# Reading a nanobody interface, replacement by replacement

The target is a plant O-methyltransferase dimerisation domain-containing protein from the lamiids, possibly just one domain of it.

Target sequence: MGPSANIQLPTQAEEERNCTYAMQLMSSSVLPVVLHSTIQLDVFEILAKDKATKLSALEIVSHMPNCKNPDAATMLDRMLYVLASYSLLDCSVVKEENGVMKRVYVLGTM

Starting nanobody: EVQLVESGGGVVQPGGSLRLSCVASRISDSDYHMAWYRQTPGNQRDWLATIHDDGNPYYADSVKGRFTVSRDNAKNTVYLQMNSLRPEDTALYYCRDFYEDYWGQGTLVTVSS

Computed backbone of the complex, before any changes:
Amino acid sequence: MGPSANIQLPTQAEEERNCTYAMQLMSSSVLPVVLHSTIQLDVFEILAKDKATKLSALEIVSHMPNCKNPDAATMLDRMLYVLASYSLLDCSVVKEENGVMKRVYVLGTM
Amino acid sequence: EVQLVESGGGVVQPGGSLRLSCVASRISDSDYHMAWYRQTPGNQRDWLATIHDDGNPYYADSVKGRFTVSRDNAKNTVYLQMNSLRPEDTALYYCRDFYEDYWGQGTLVTVSS
């Protein structure tokens, strides 16, 4: 539900509130789809095998029985980040030997 | 008892190559994945590569282009071909049956002048 139309432009604060509301609506739609997809892909089962070890999306994809495309890691990373934003996973950033930063995930305590 | 036995480690100069082998004494699950890891003292094991039962490989970014994983299902053997080796590749190398969660004992690779 957007603000009522009138001849005045919204303030910066109103624009920020409207953006926040739209993002909350999008997040509430996204979580069930992401959760369903990650369960179907055995993501939580893969993470549970080494609860103390944080895994990158690429490593998780490498262990999936039905995933044949390493390009899927980018899409999985986005889904994992959504789950982490809801505290279903814990996310950290690590620096690799080549200086590149990557996200790694472990099952959350919640 | 199921055992994974790594071999092929040794001492090699920078820029050199080695091929590691991992032989499984018994494999009963056709859907399992084999993976290679390495470990330096005081650190957790680092994932390097995974190969699926159909031969489809995955690589960590740190080794992509230098390492090649392959398998010979008739011999129950997985290989890790390591090229362009660097001193930082010095580590104890392990294979793992990820689905069954078995580890080998490791084979040492030392890269030094």

Numbering is sequential along each chain, without an antibody scheme. Nothing here is measured in a lab: structures and outcomes alike are computed.

The nanobody starts out resting on a short target helix and the loop after it. Its framework Trp47 lies against the target's Leu58, Glu59 and Ser62, while CDR2 grips Ser62 and reaches along the loop to Lys68. CDR3 meets the target's Ile46, Lys49, Asp50 and His63. Each design alters the best binder so far, the parent sequence.

## Design 1

In which direction do Asp54 to Tyr, Tyr59 to Lys and Tyr99 to Phe push predicted binding? Sharply downward, with no reliable pose. In the parent sequence, CDR2's Asp54 forms a salt bridge with the target's Lys68, which tyrosine cannot do. Tyr59 only grazes target Leu58, and CDR3's Tyr99 bonds to target Lys49 through its backbone, so the lost charge is a plausible suspect.

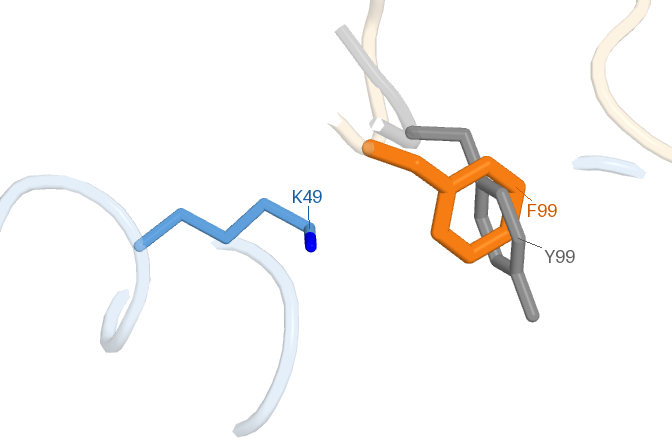
Tyr99 to Phe on the parent pose near target Lys49, with the old side chain gray, the new one orange and target residues blue. Here and below, any dashes link polar atoms that lie close in one sampled model; the discussion ignores those that don't recur across predictions.

## Design 2

What is the predicted effect of His33 to Gln with Tyr58 to Asn? Negative, strongly so, and the binder finds no dependable placement. CDR1's His33 rests on target Pro65. CDR2's Tyr58 covers target Val61 and Ser62 and hydrogen-bonds to the Cys67 backbone; asparagine probably cannot cover as much.

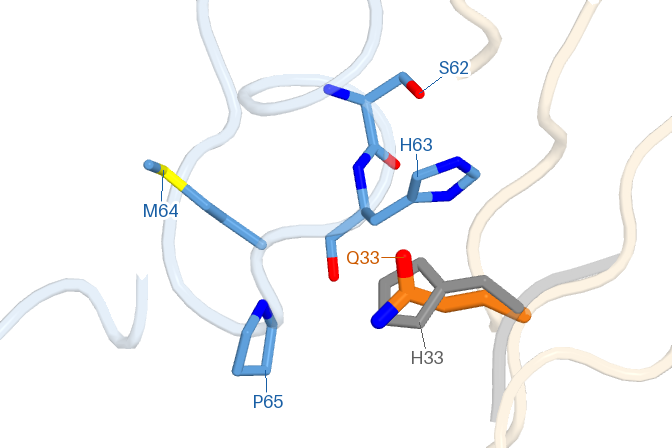
His33 to Gln on the parent pose, beside target His63 and Pro65.

## Design 3

Do Ala35 to Ile, Asp54 to Gly and Tyr58 to His improve predicted binding, or are they a liability? They are a serious liability, leaving the pose uncertain. Isoleucine adds bulk where CDR1's Ala35 skims target His63, glycine removes the salt bridge, and histidine offers target Val61 a smaller, more polar ring. Any of these could contribute.

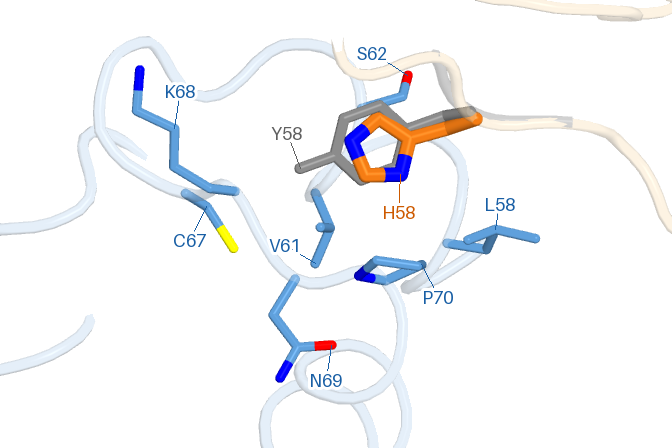
Tyr58 to His on the parent pose, near target Val61, Ser62 and Cys67.

## Design 4

Is His33 to Trp with Asn56 to Gln expected to give a better, worse or equivalent binder? A much worse one, with no trustworthy pose. Tryptophan may crowd target Pro65. CDR2's Asn56 only brushes target Cys67 and Lys68, though its lengthening could also matter.

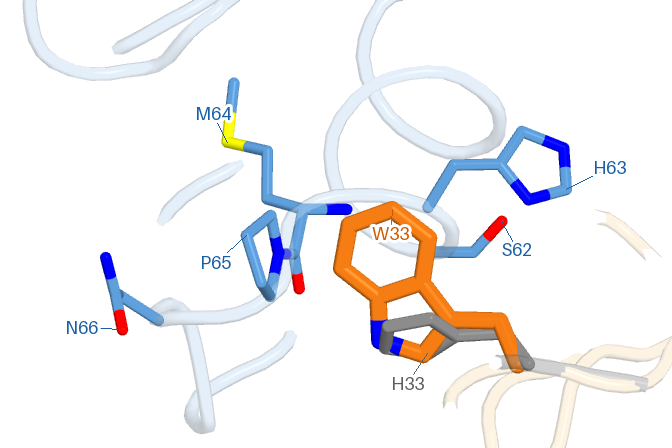
His33 to Trp on the parent pose, beside target His63, Pro65 and Asn66.

## Design 5

Which way do His33 to Leu, Thr50 to Ala and Tyr58 to Phe move modelled binding? Far downward, without a settled pose. CDR2's Thr50 hydrogen-bonds to target Ser62 and nestles against it and His63. Alanine gives up that bond, and phenylalanine the bond to target Cys67, so we cannot separate these losses from leucine's effect.

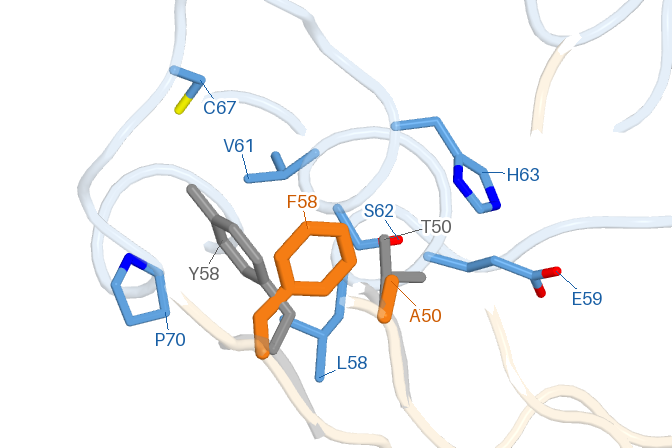
Tyr58 to Phe and Thr50 to Ala on the parent pose, around target Val61, Ser62 and His63.

## Design 6

What do Tyr58 to Ala and Arg96 to Trp do to predicted binding? Their effect is negative, and the pose is unreliable. Alanine removes the ring over target Val61, while tryptophan cannot reproduce the salt bridge from CDR3's Arg96 to target Asp50.

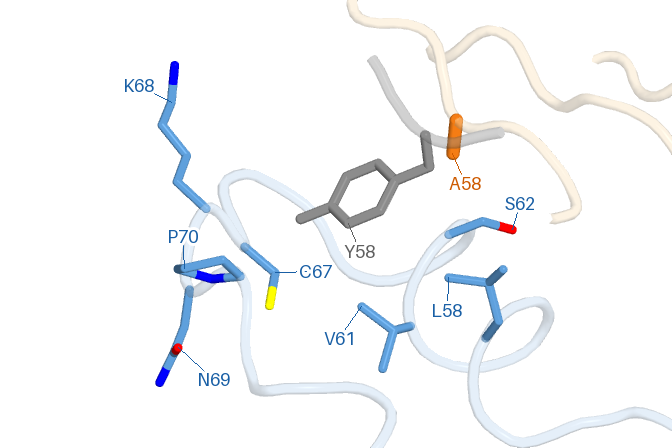
Tyr58 to Ala, near target Val61, Ser62 and Cys67.

## Design 7

Are His33 to Ser and Phe98 to Tyr a predicted improvement or a liability? An improvement, and both enter the parent sequence. Ser33 has no steady target contact, so touching Pro65 appears dispensable. CDR3's Tyr98 keeps the old ring's contact with target Lys49 and His63, leaves Ile46, and bonds to Lys49 through its own backbone. A small residue at 33 may let the binder settle, even though its Glu88 now approaches the like-charged target Glu97.

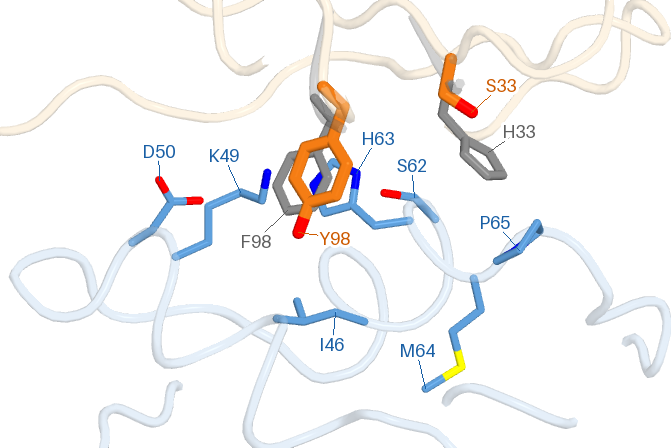
Phe98 to Tyr and His33 to Ser, with target Ile46, Lys49, His63 and Pro65.

## Design 8

How do Thr50 to Ser and Arg96 to Lys rate in prediction: better, worse or equivalent? Much worse, with no credible pose. Serine keeps a hydroxyl for target Ser62 and lysine a charge for target Asp50. Threonine's methyl group or arginine's reach and geometry may therefore matter too.

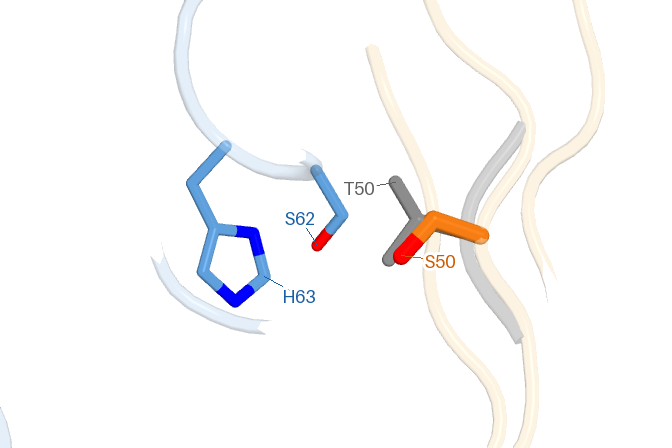
Thr50 to Ser on the parent pose, beside target Ser62 and His63.

## Design 9

Where do Thr50 to Gln and Arg96 to Lys send predicted binding? Steeply downward, again without a firm pose. Glutamine may be too long to bond with target Ser62 as threonine does, but lysine appears in both this design and the previous one and could explain both.

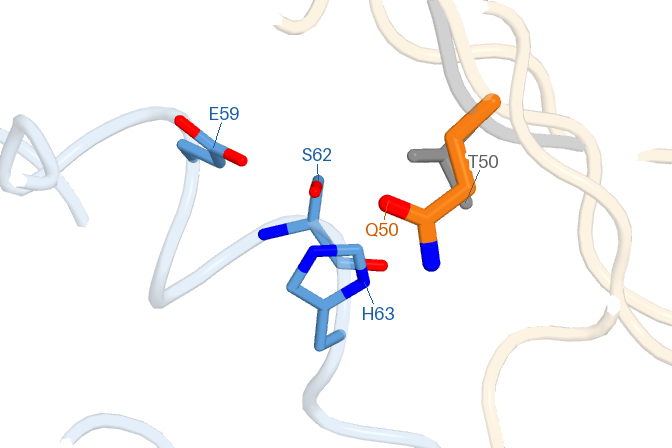
Thr50 to Gln on the parent pose, near target Glu59, Ser62 and His63.

## Design 10

Which word describes the computed effect of Tyr58 to Asp, Tyr59 to Glu and Tyr99 to Gln? Negative, heavily so, with the placement unresolved. Tyr59 and Tyr99 now both touch the target only lightly. The likelier cost is exchanging the ring over target Val61 for a charge that prefers water.

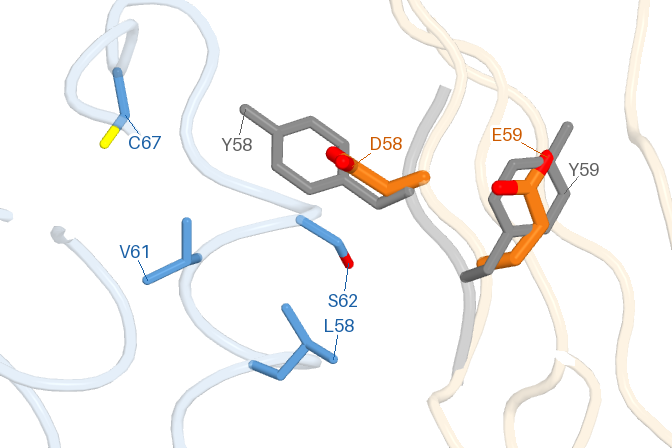
Tyr58 to Asp and Tyr59 to Glu on the parent pose, near target Leu58, Val61 and Ser62.

## Design 11

Do His52 to Gln, Tyr58 to Phe and Tyr59 to Phe help or hinder predicted binding? They help, and all are carried forward. CDR2's His52 bonds to the target's Ser62 backbone; Gln52's flexible amide keeps that bond and adds the Met64 backbone and Lys68. Phe58 gives up the Cys67 bond but spreads onto target Lys68 and Pro70, suggesting that the ring matters more than the hydroxyl. Phe59 still just grazes target Leu58.

Elsewhere, binder Asn56 bonds to the target's Lys68 backbone, Tyr37 bonds to target Glu59, and Arg38 pairs with target Glu97. The binder's Glu88 escapes its repulsion, while its Gln44 loses a bond to the target's Ala52 backbone. No single replacement can claim the gain.

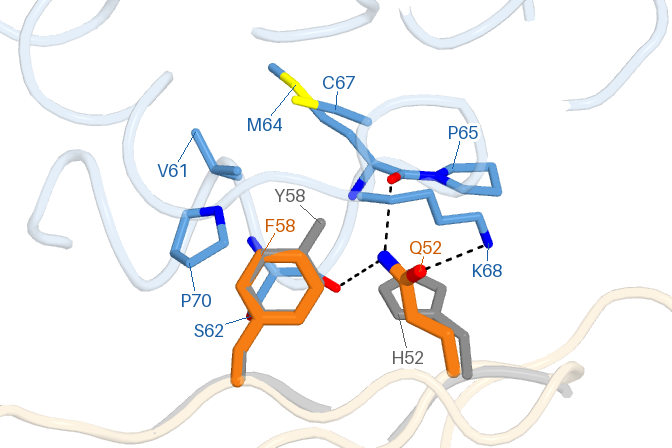
Tyr58 to Phe and His52 to Gln, with the old binder laid onto the new pose, near target Ser62, Met64, Lys68 and Pro70.

## Design 12

With Thr50 to Asn, Gln52 to Phe and Arg96 to Met, is the modelled binder better, worse or equivalent? Far worse, and no convincing pose emerges. Phenylalanine cannot supply Gln52's hydrogen bonds, methionine has no charge for target Asp50, and asparagine reshapes the contact with target Ser62.

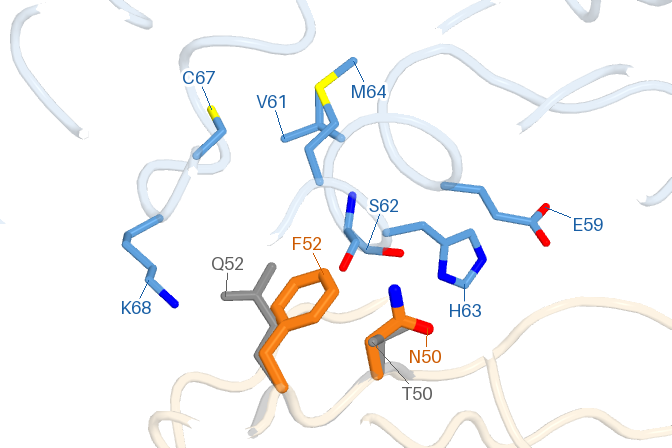
Gln52 to Phe and Thr50 to Asn on the parent pose, near target Ser62, Met64 and Lys68.

## Design 13

In which direction do Ser28 to Asp, Tyr32 to Asp and Ala35 to Thr shift predicted binding? Upward, making this the parent sequence. CDR1 positions 28 and 32 lack steady target contact before and after, and Thr35 skims target His63 as alanine does. Binder Arg38 even loses its salt bridge to target Glu97. These contacts do not explain the gain.

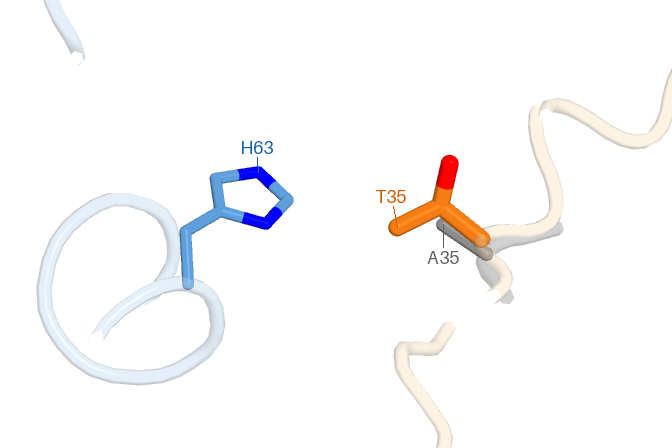
Ala35 to Thr, beside target His63.

## Design 14

What, is the expected effect of Thr50 to Asp, Asn56 to Asp and Phe58 to Tyr? Negative, by a wide margin. The binder adopts a different pose: its Asp50 pairs with target Arg103, its Asp56 brushes target Tyr81 and Ser85, and its Tyr58 lies against target Tyr81 and Cys91. These contacts apparently cannot replace the hold on Ser62 and Lys68.

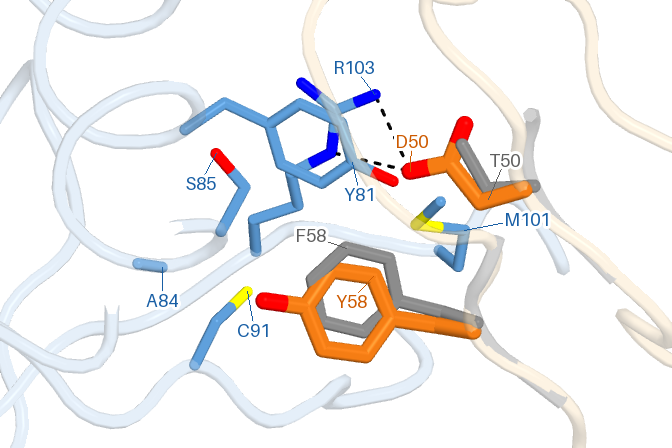
Phe58 to Tyr and Thr50 to Asp, with the old binder laid onto the new pose, near target Tyr81, Cys91 and Arg103.

## Design 15

Are Thr35 to Ala, Gln52 to Glu and Phe58 to Tyr an asset or a liability for predicted binding? A major liability, with no clear pose. Two replacements restore earlier residues, which draws suspicion to glutamate. Gln52 by now bonds to the target backbone at Ser62, Met64 and Cys67, and glutamate cannot donate hydrogen bonds to backbone carbonyls, however attractive nearby Lys68 may be.

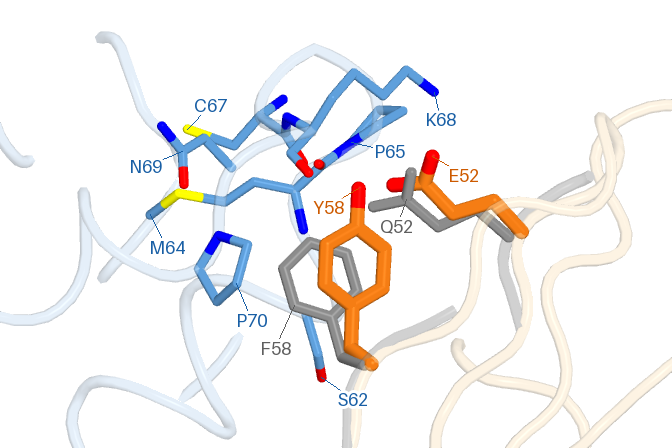
Phe58 to Tyr and Gln52 to Glu on the parent pose, near target Ser62, Met64, Lys68 and Pro70.

## Design 16

Should Asp54 to Ala with Tyr98 to Phe give a better, worse or equivalent binder? A worse one, in prediction. Phe98 regains target Ile46 and keeps Lys49 and His63, but Ala54 loses the salt bridge to target Lys68. The binder's Gln52 and Asn56 also lose their bonds to that lysine, suggesting that Asp54 helps hold it in position.

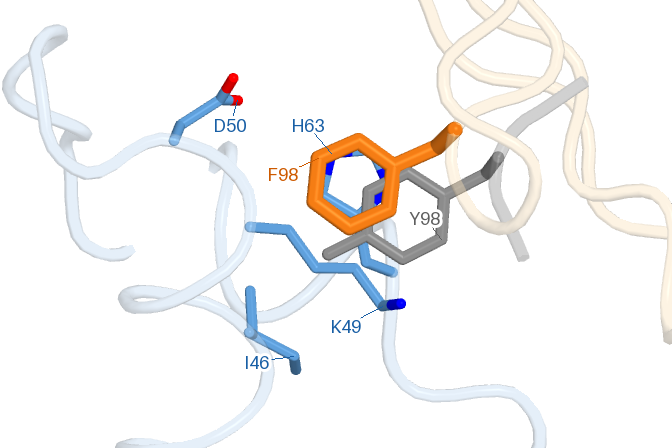
Tyr98 to Phe, with target Ile46, Lys49 and His63.

## Design 17

Which way do Thr50 to Tyr, Gln52 to Tyr and Asn56 to Gln push computed binding? Strongly downward, leaving no dependable pose. Large rings probably crowd the space where Thr50 and Gln52 bond to target Ser62, and glutamine may overshoot Asn56's bond to the Lys68 backbone.

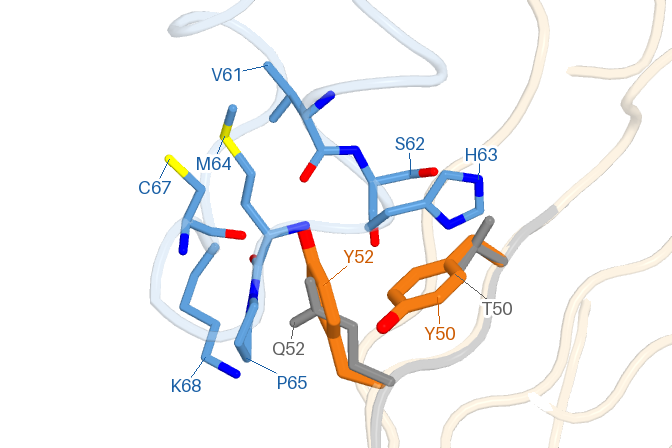
Gln52 to Tyr and Thr50 to Tyr on the parent pose, near target Ser62, His63 and Lys68.

## What this target wants

Design 13 is the best overall, carrying the replacements from designs 7, 11 and 13. Its predicted binding is far better than the start's, though confidence in its interface is only moderate.

Final nanobody: EVQLVESGGGVVQPGGSLRLSCVASRIDDSDDSMTWYRQTPGNQRDWLATIQDDGNPFFADSVKGRFTVSRDNAKNTVYLQMNSLRPEDTALYYCRDYYEDYWGQGTLVTVSS

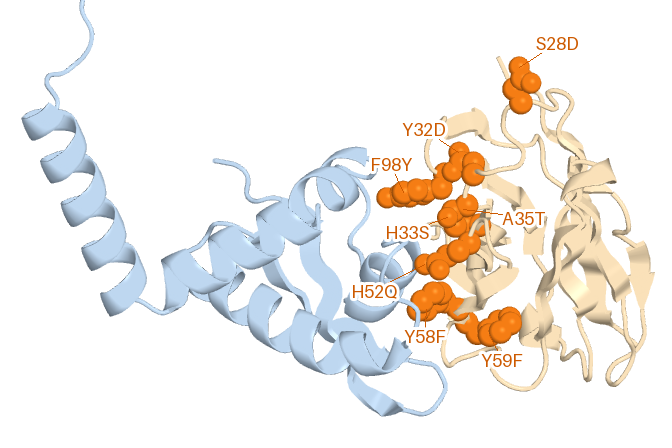
The final complex, with the target pale blue, the binder pale orange and side chains that differ from the start as orange spheres.

The predictions favor a compact, polar CDR2 along the target's helix end and loop: Thr50 at Ser62, Gln52's amide against exposed backbone, and Asp54 and Asn56 holding Lys68. Beside these, they favor aromatic cover, with Phe58 over target Val61 and Pro70 and the never-varied Trp47 on the helix. In CDR3, they favor Arg96 opposite target Asp50 and a ring at 98 against Lys49 and His63, while Tyr99 ends up bonded to the His63 backbone.

Since replacements always come in groups, the cautions are inferences. The predictions favor keeping binder position 33 small, and disfavor replacing Thr50 or Arg96, removing Asp54's charge, putting a large ring or an acid at 52, or placing a small or polar side chain in place of the phenyl ring at 58.